Reading a nanobody interface with an HMA domain, one variant at a time

The target is an HMA domain-containing protein from Lapidilactobacillus, or possibly one domain of it: MEQLTITLEPLACQSCFEQIQDALEQQPGVGEVAAYFKTNKLVIQFNLKSTSDAELEKVVTSMGYNVAKTSVAR

The starting binder is a nanobody (VHH): QVQLQESGGGLVQAGGSLRLSCTTSGFTSNLFSLSWFRQAPGEEREFVGRIRVSSGSTRYADSVKGRFTISRDNAKNTFYLQMNSLKTEDTAVYYCAAIARDEAEMYWGQGTQVTVSS

Predicted complex (target, then binder):
């Protein structure tokens, strides 16, 4: 399992994070998705056999949200 | 400081049941979620399921859906993985992992072995 951290451009909407979490959870190979509203971050556990950091970032941008930066660990 | 401890692993025959426990301690804030992962020999660690603490909402990997259930004790410091209709492919080391509400860090237990014999 890999860990992707996505930092979004600032959002004013907690429900926006919930919608993103739900969409990411529906992707193949995704484990847990945590949202940190105060720091505009999503932390995603995922399996490289089924998806990628690029695919998961695309889910977020396709929903109309701007991504400020990403990092992948492990 | 933060500790997760799995227990309840062992040897079980295919078709049998087993319940794993995960006890958490040392967190300074409420947990966001608790997850179960597993790793078979020579394989990558894979997601099994998770429970979100505040809502009680659960999600499971397709390979265990309908057979495994995650629950928590009313005391809030212990989480369970009920494994029913076990198959030999469920043989793995099982890990619990937790994410606290105020930290972007996942904390892991040390694992408990589950062996399903035919």
């Amino acid at each position: 399992m890999e860990q992707l951290t996505i930092t979004l451009e600032p959002l004013a909407c907690q429900s926006c994070f919930e919608q993103i979490q739900d969409a990411l959870e529906q992707q193949p190979g995704v484990g847990e998705v945590a949202a940190y509203f105060k720091t505009n971050k999503l932390v995603i556990q995922f399996n490289l056999k089924s998806t990628s950091d690029a695919e998961l970032e695309k889910v977020v941008t396709s929903m109309g949200y701007n991504v400020a930066k990403t990092s992948v660990a492990r | 400081q933060v500790q997760l401890q799995e227990s309840g692993g062992g040897l079980v025959q295919a078709g049998g049941s087993l319940r794993l426990s995960c006890t958490t301690s040392g967190f300074t804030s409420n947990l966001f979620s608790l997850s179960w992962f597993r790793q078979a020999p020579g394989e990558e660690r894979e997601f099994v399921g998770r429970i979100r603490v505040s809502s009680g909402s659960t999600r499971y990997a397709d390979s265990v859906k309908g057979r495994f259930t995650i629950s928590r004790d009313n005391a809030k410091n212990t989480f369970y993985l009920q494994m029913n209709s076990l198959k030999t492919e469920d043989t793995a080391v099982y890990y619990c992992a937790a994410i606290a509400r105020d930290e972007a860090e996942m904390y892991w237990g040390q694992g408990t072995q589950v062996t399903v014999s035919s």

Residues are numbered sequentially along each chain, not by an antibody scheme. All structures and outcomes here are computed rather than measured, so real binding may differ.

The site consists mostly of the target's strands, with a helix and loops alongside. In the starting model, binder Arg50 and Arg52 of CDR2 each form salt bridges with target Glu25, on the helix, and Glu32, on a strand. Binder Arg59 hydrogen-bonds to the target backbone nearby. From CDR1, Ser33 hydrogen-bonds to target Glu32, and Phe32 rests on target Ala34. In CDR3, Ile99, Ala104 and Met106 lie against target Ala34, Tyr36 and Gln45, respectively. The framework also takes part, with Phe37 on target Met1 and Phe47 on target Gly31. Each step mutates the running best and is compared with it.

1. The first mutation changes binder methionine 106 to phenylalanine, in CDR3. The methionine lies against target Gln45. Predicted affinity increases, and the variant becomes the running best. Phe106 contacts target Gln3, Glu32, Val43 and Gln45 and makes a backbone hydrogen bond to Gln3. Elsewhere, binder Ile99 gains contact with target Val43, and binder Trp108 with target Met1. A flat, rigid ring probably covers this strand surface better than a flexible chain does, and may help its neighbors settle.

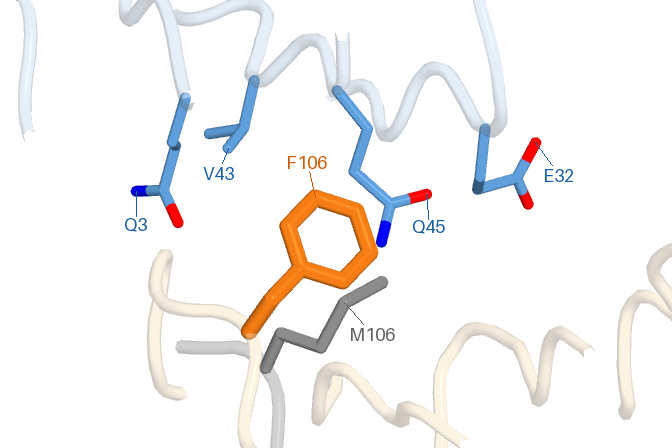
Methionine 106 to phenylalanine, with the old side chain in gray, the new one in orange, and target Gln3, Glu32, Val43 and Gln45 in blue. In every panel, a dashed line is a polar contact in that particular model; the description keeps to bonds found in a majority of the models.

2. Two CDR3 mutations come together: arginine 101 to asparagine and glutamate 105 to valine. The arginine only grazes target Tyr36, and the glutamate only grazes target Gln3. The pair gives a predicted gain, and both are carried into the running best. The new residues stay just as peripheral, so the contacts do not explain the result. Replacing two long, charged side chains may alter the loop's preferred shape, but neither mutation can be credited alone.

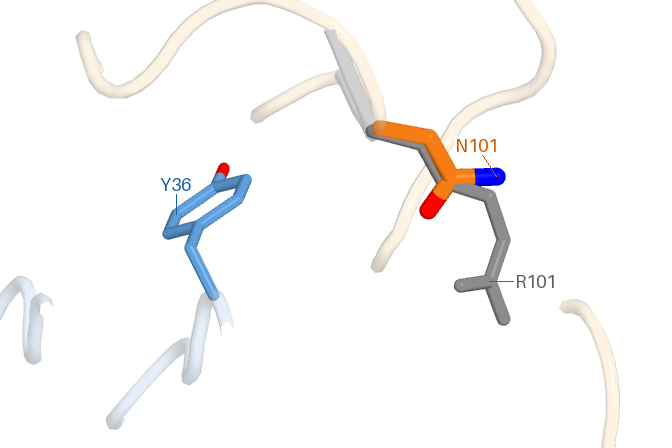
Arginine 101 to asparagine, shown with target Tyr36.

3. This step changes glutamate 103 to aspartate, shortening a CDR3 side chain by one carbon. The glutamate's backbone hydrogen-bonds to target Tyr36. The mutation is predicted to be tolerated, without clear benefit, and the running best stays as it is. Asp103 loses the bond and scarcely reaches Tyr36, which suggests that this bond contributes little.

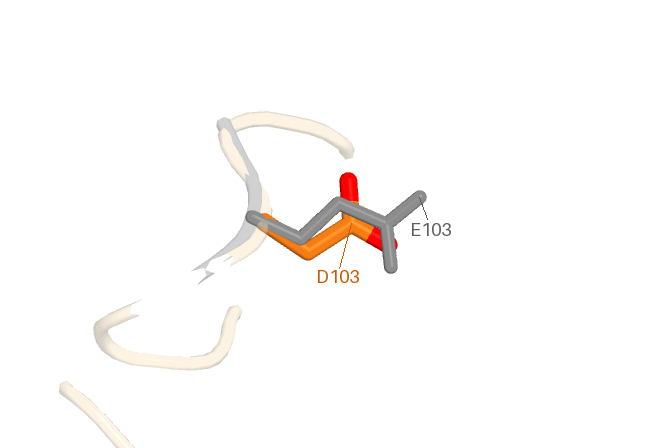
Glutamate 103 to aspartate, with no target residue near enough to be drawn.

4. Next comes phenylalanine 106 to tryptophan. The phenylalanine touches target Gln3, Glu32, Val43 and Gln45, and its backbone bonds to Gln3. Predicted affinity decreases, so Phe106 is kept. Tryptophan still meets Gln3, Glu32 and Gln45, but gives up Val43 and the hydrogen bond. Being aromatic is apparently not enough: the larger double ring may be unable to sit where the single ring does.

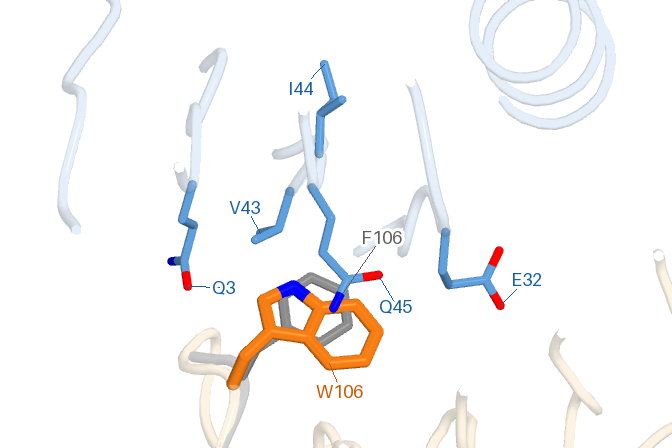
Phenylalanine 106 to tryptophan, among target Gln3, Glu32, Val43, Ile44 and Gln45.

5. In CDR2, the mutation is arginine 52 to phenylalanine. The arginine forms salt bridges with target Glu25 and Glu32 and hydrogen-bonds to the backbone of target Val33. The result is a large predicted loss, and the variant is set aside. It cannot be placed reliably on the target, so its contacts are unknown. A likely cause is that a phenyl ring offers neither positive charge to the two carboxylates nor a hydrogen-bond donor to the backbone.

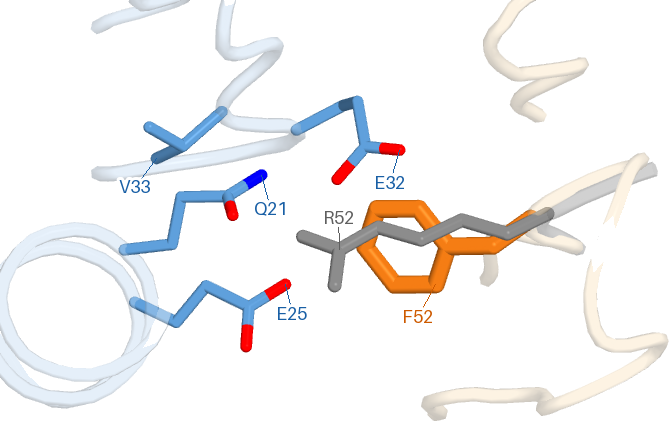
Arginine 52 to phenylalanine, overlaid on the earlier design's pose, with target Gln21, Glu25, Glu32 and Val33.

6. At the same position, arginine 52 to leucine puts a smaller, aliphatic side chain in place of the one that engages target Glu25, Glu32 and Val33. This is predicted to destabilize the complex severely, and Arg52 remains. Again no trustworthy binding arrangement emerges. Since two differently shaped hydrophobic residues fare alike, the missing charge and hydrogen bonding seem a better explanation than the bulk of a ring.

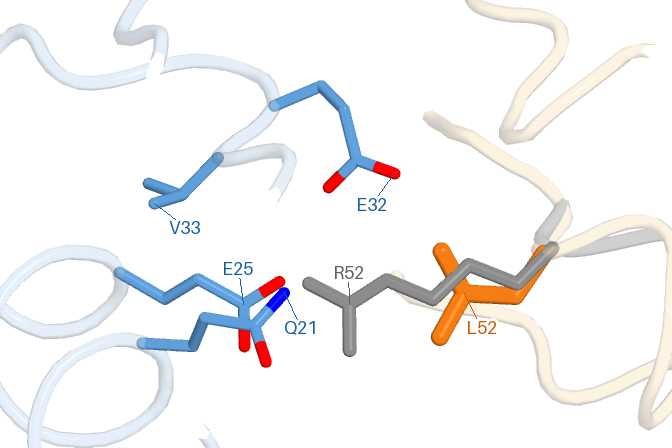
Arginine 52 to leucine, superimposed on the earlier design's pose, near target Gln21, Glu25, Glu32 and Val33.

7. This step pairs alanine 104 to valine with phenylalanine 106 to serine. The alanine rests on target Tyr36, the phenylalanine covers the patch around target Val43 and Gln45, and both bond through their backbones to target Gln3. Predicted affinity decreases sharply, and neither mutation is kept. Val104 retains the alanine's contacts and adds Val43, while Ser106 hydrogen-bonds to Gln3 and Gln45. However, the ring's packing is gone, and binder Ile99 loses target Tyr36 and Val43. Polar bonds, which compete with water, probably cannot repay that lost packing, although the valine may share the blame.

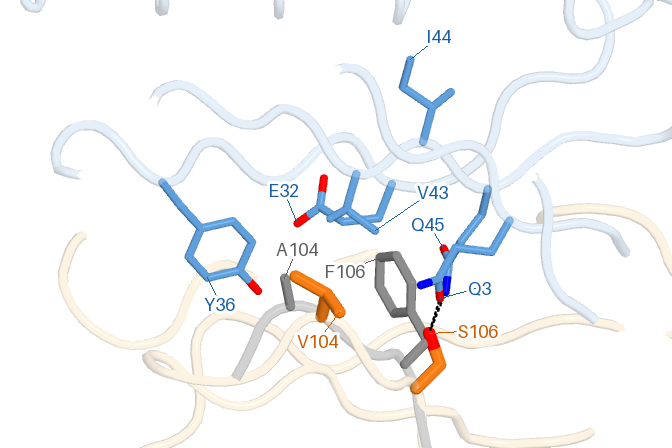
Alanine 104 to valine and phenylalanine 106 to serine, with target residues including Gln3, Tyr36, Val43 and Gln45.

8. Two CDR1 mutations follow: phenylalanine 32 to aspartate and serine 35 to lysine. Binder Phe32 sits on target Ala34, while binder Ser35 is only just within reach of target Glu32 and Gln45. The combination is predicted to be highly damaging and is dropped. The modelled complex is too uncertain to supply contacts. Aspartate may be a poor partner for the nonpolar alanine, or lysine may lack room where serine fits; this step cannot separate the two.

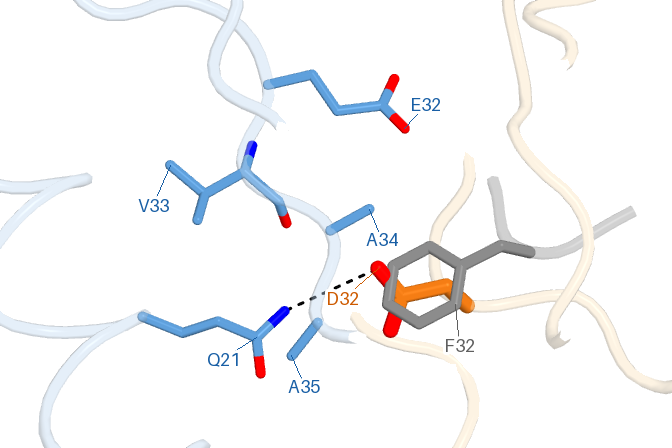
Phenylalanine 32 to aspartate, beside target Gln21, Glu32, Val33, Ala34 and Ala35.

9. Here the mutation is phenylalanine 106 to isoleucine, replacing the ring that spans target Gln3, Glu32, Val43 and Gln45. A large predicted loss follows, and the running best is unchanged. Ile106 holds only Gln45. Binder Ile99 also loses target Tyr36 and Val43, and binder Trp108 loses target Met1. Hydrophobicity alone seems insufficient, as a short side chain branched near the backbone probably cannot provide the ring's reach or its support for the surrounding residues.

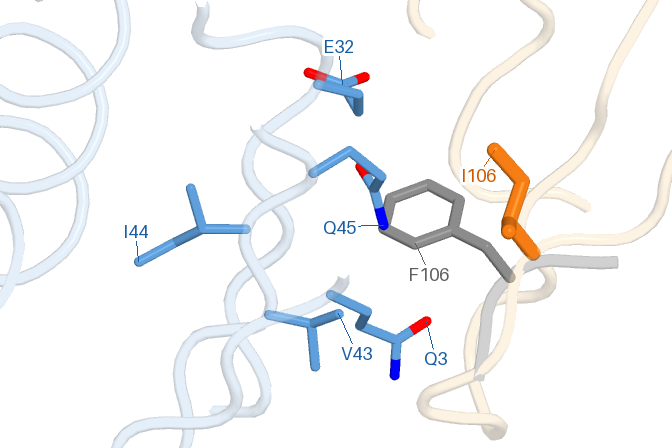
Phenylalanine 106 to isoleucine, with target Gln3, Glu32, Val43, Ile44 and Gln45.

10. Arginine 59 to asparagine, in CDR2, is combined with phenylalanine 106 to serine. In the running best, the arginine lies against target Glu25, forms a salt bridge with it, and bonds to the backbone of target Val30 and Gly31. The phenylalanine occupies its patch around target Val43. Predicted affinity falls steeply, and the pair is discarded. No dependable placement of the binder is found. Asparagine is neutral and shorter than arginine, so two anchors may be weakened at once, but the cost at position 59 is not isolated.

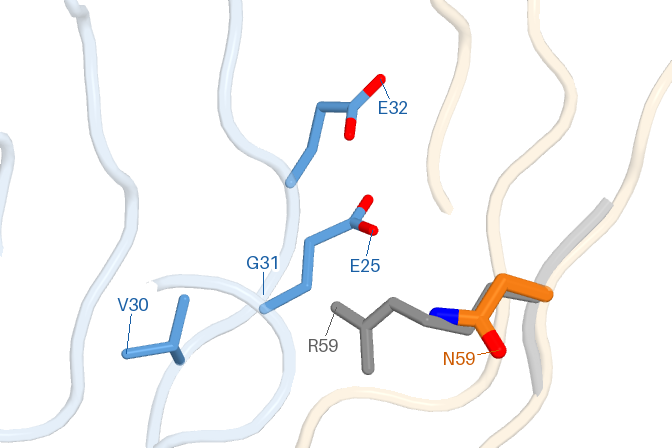
Arginine 59 to asparagine, laid over the earlier design's pose, with target Glu25, Val30, Gly31 and Glu32.

11. This step takes glutamate 103 to tyrosine. The glutamate's link to the target is its backbone hydrogen bond to Tyr36. The mutation is predicted to destabilize the complex, so Glu103 stays. Tyr103 lacks the bond and makes only glancing contact with target Tyr36. Aspartate loses the same bond without penalty in step 3, so the contacts do not account for the difference. The loop may prefer an acidic or less bulky residue here.

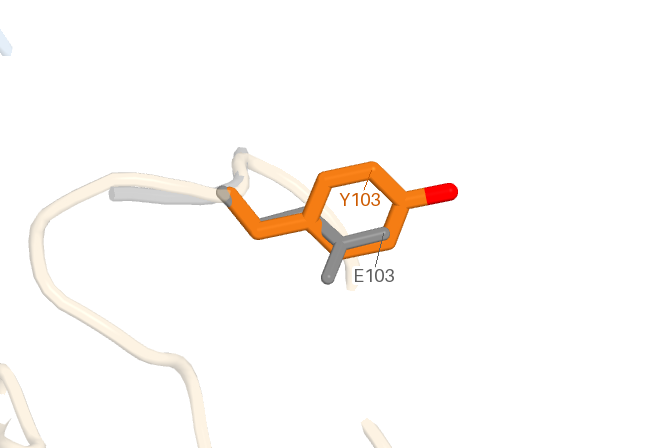
Glutamate 103 to tyrosine, with no target residue within drawing distance.

12. Also in CDR3, consider valine 105 to tyrosine. The valine merely brushes target Gln3. The outcome is a predicted loss, and Val105 is retained. Tyr105 has only marginal contact with target Gln3 and Val43. Meanwhile, binder Ile99 and Ala104 both lose their packing against target Tyr36, and binder Arg59 loses its bond to the backbone of target Val30. A large residue at the rim may shift the loop, and with it contacts elsewhere in the interface.

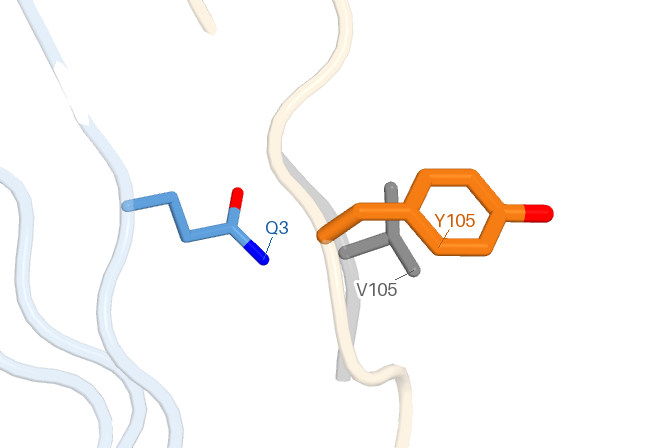
Valine 105 to tyrosine, next to target Gln3.

13. In CDR1, phenylalanine 32 to tryptophan enlarges the ring that rests on target Ala34. Predicted affinity is about the same, and the running best keeps Phe32. Trp32 preserves the Ala34 contact and adds target Val33. This position appears to have more room than position 106, though the extra contact brings no evident advantage.

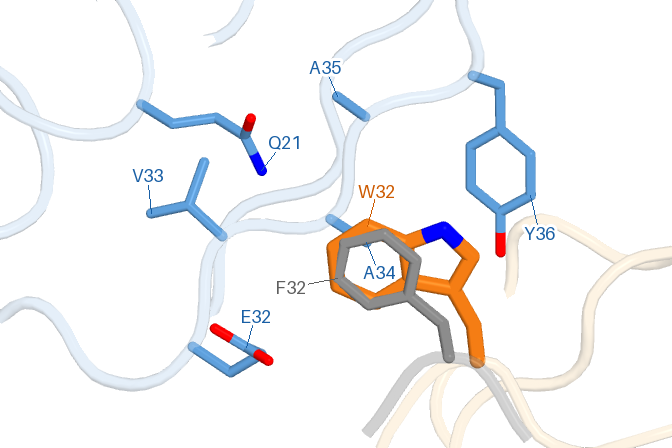
Phenylalanine 32 to tryptophan, with target Gln21 and the stretch from Glu32 to Tyr36.

14. Arginine 52 to tryptophan and phenylalanine 106 to tryptophan are made together. The arginine pairs with target Glu25 and Glu32, and the phenylalanine lies across target Gln3, Glu32, Val43 and Gln45. The double mutation is predicted to be very damaging and is not carried forward. Its position on the target is too doubtful to interpret. Trp106 is already unfavorable alone in step 4, and steps 5 and 6 suggest that removing Arg52 adds to the cost.

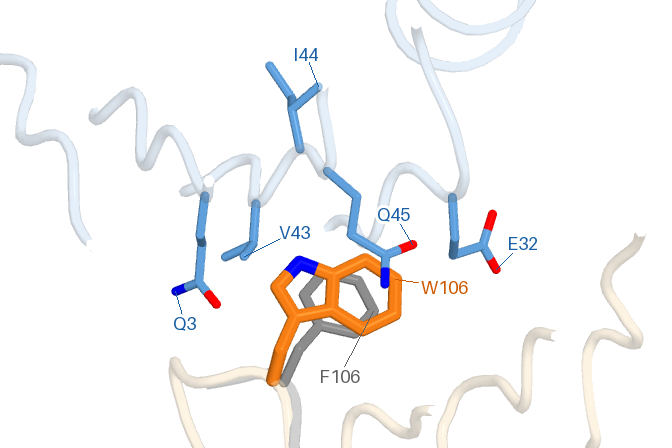
Phenylalanine 106 to tryptophan, with the variant overlaid on the earlier design's pose, near target Gln3, Glu32, Val43, Ile44 and Gln45.

15. At the base of CDR3, the mutation is alanine 97 to asparagine. The alanine hardly reaches target Gln45. The change is predicted to be neutral, and Ala97 stays in the running best. Asn97 does form a hydrogen bond to Gln45. Its value may be offset by the cost of stripping water from the amide, a common trade when a polar group enters an interface.

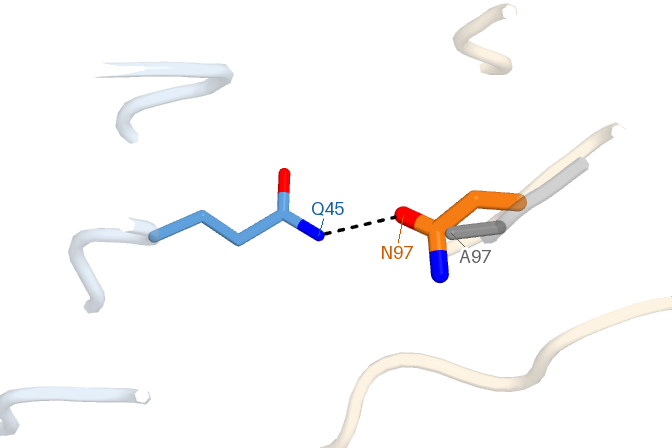
Alanine 97 to asparagine, beside target Gln45.

16. This step joins serine 33 to asparagine, in CDR1, with phenylalanine 106 to methionine. The serine sits against target Glu32 and hydrogen-bonds to it, and the phenylalanine touches that glutamate along with target Gln3, Val43 and Gln45. The predicted loss is large, and neither mutation is adopted. The model offers no reliable view of the contacts. Restoring methionine presumably undoes the gain of step 1, and asparagine may crowd Glu32, but its share is untested.

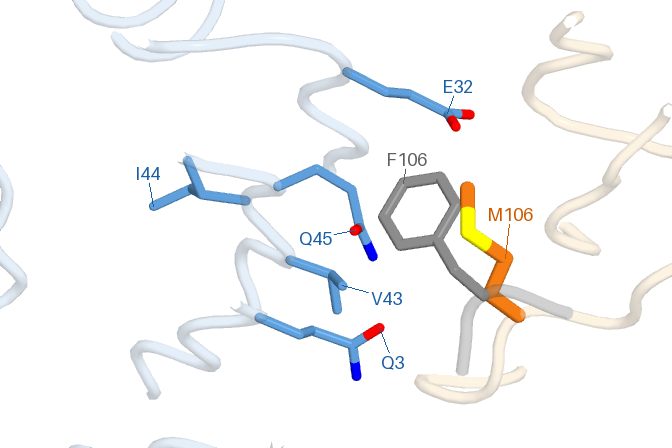
Phenylalanine 106 to methionine, among target Gln3, Glu32, Val43, Ile44 and Gln45.

The best design overall is the one from step 2, carrying methionine 106 to phenylalanine, arginine 101 to asparagine and glutamate 105 to valine. It shows a large predicted gain over the start, and its interface is modelled with moderate confidence.

Its sequence is: QVQLQESGGGLVQAGGSLRLSCTTSGFTSNLFSLSWFRQAPGEEREFVGRIRVSSGSTRYADSVKGRFTISRDNAKNTFYLQMNSLKTEDTAVYYCAAIANDEAVFYWGQGTQVTVSS

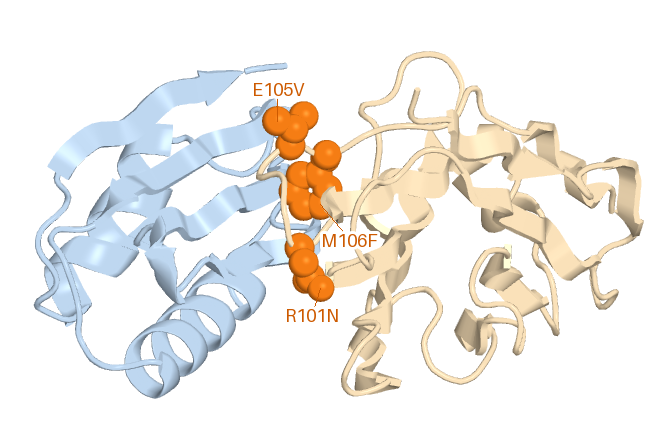
The whole final complex, with the target in pale blue, the binder in pale orange, and the side chains that differ from the start as orange spheres.

For this target, the predictions favor positive charge facing Glu25 and Glu32. Binder Arg50, Arg52 and Arg59 supply it, and the latter two also hydrogen-bond to the target backbone. The evidence is most direct for Arg52, where hydrophobic replacements bring large predicted losses. Arg59 and the small polar Ser33 are changed only in pairs, and the case for Arg50 rests on its modelled contacts.

The predictions also favor phenylalanine at binder position 106, covering target Gln3, Glu32, Val43 and Gln45, with binder Ile99 and Ala104 against target Tyr36. Methionine, tryptophan and especially isoleucine do less well there, as do both variants containing serine. Binder position 32 accepts either phenylalanine or tryptophan over target Ala34.

At the rim of CDR3, the favored choices are Asn101 together with Val105, and either acidic residue at 103. The changes to avoid, on these predictions, are tyrosine at 103 or 105, the charged combination of Asp32 and Lys35 in CDR1, and any that give up Arg52 or the single aromatic ring at 106.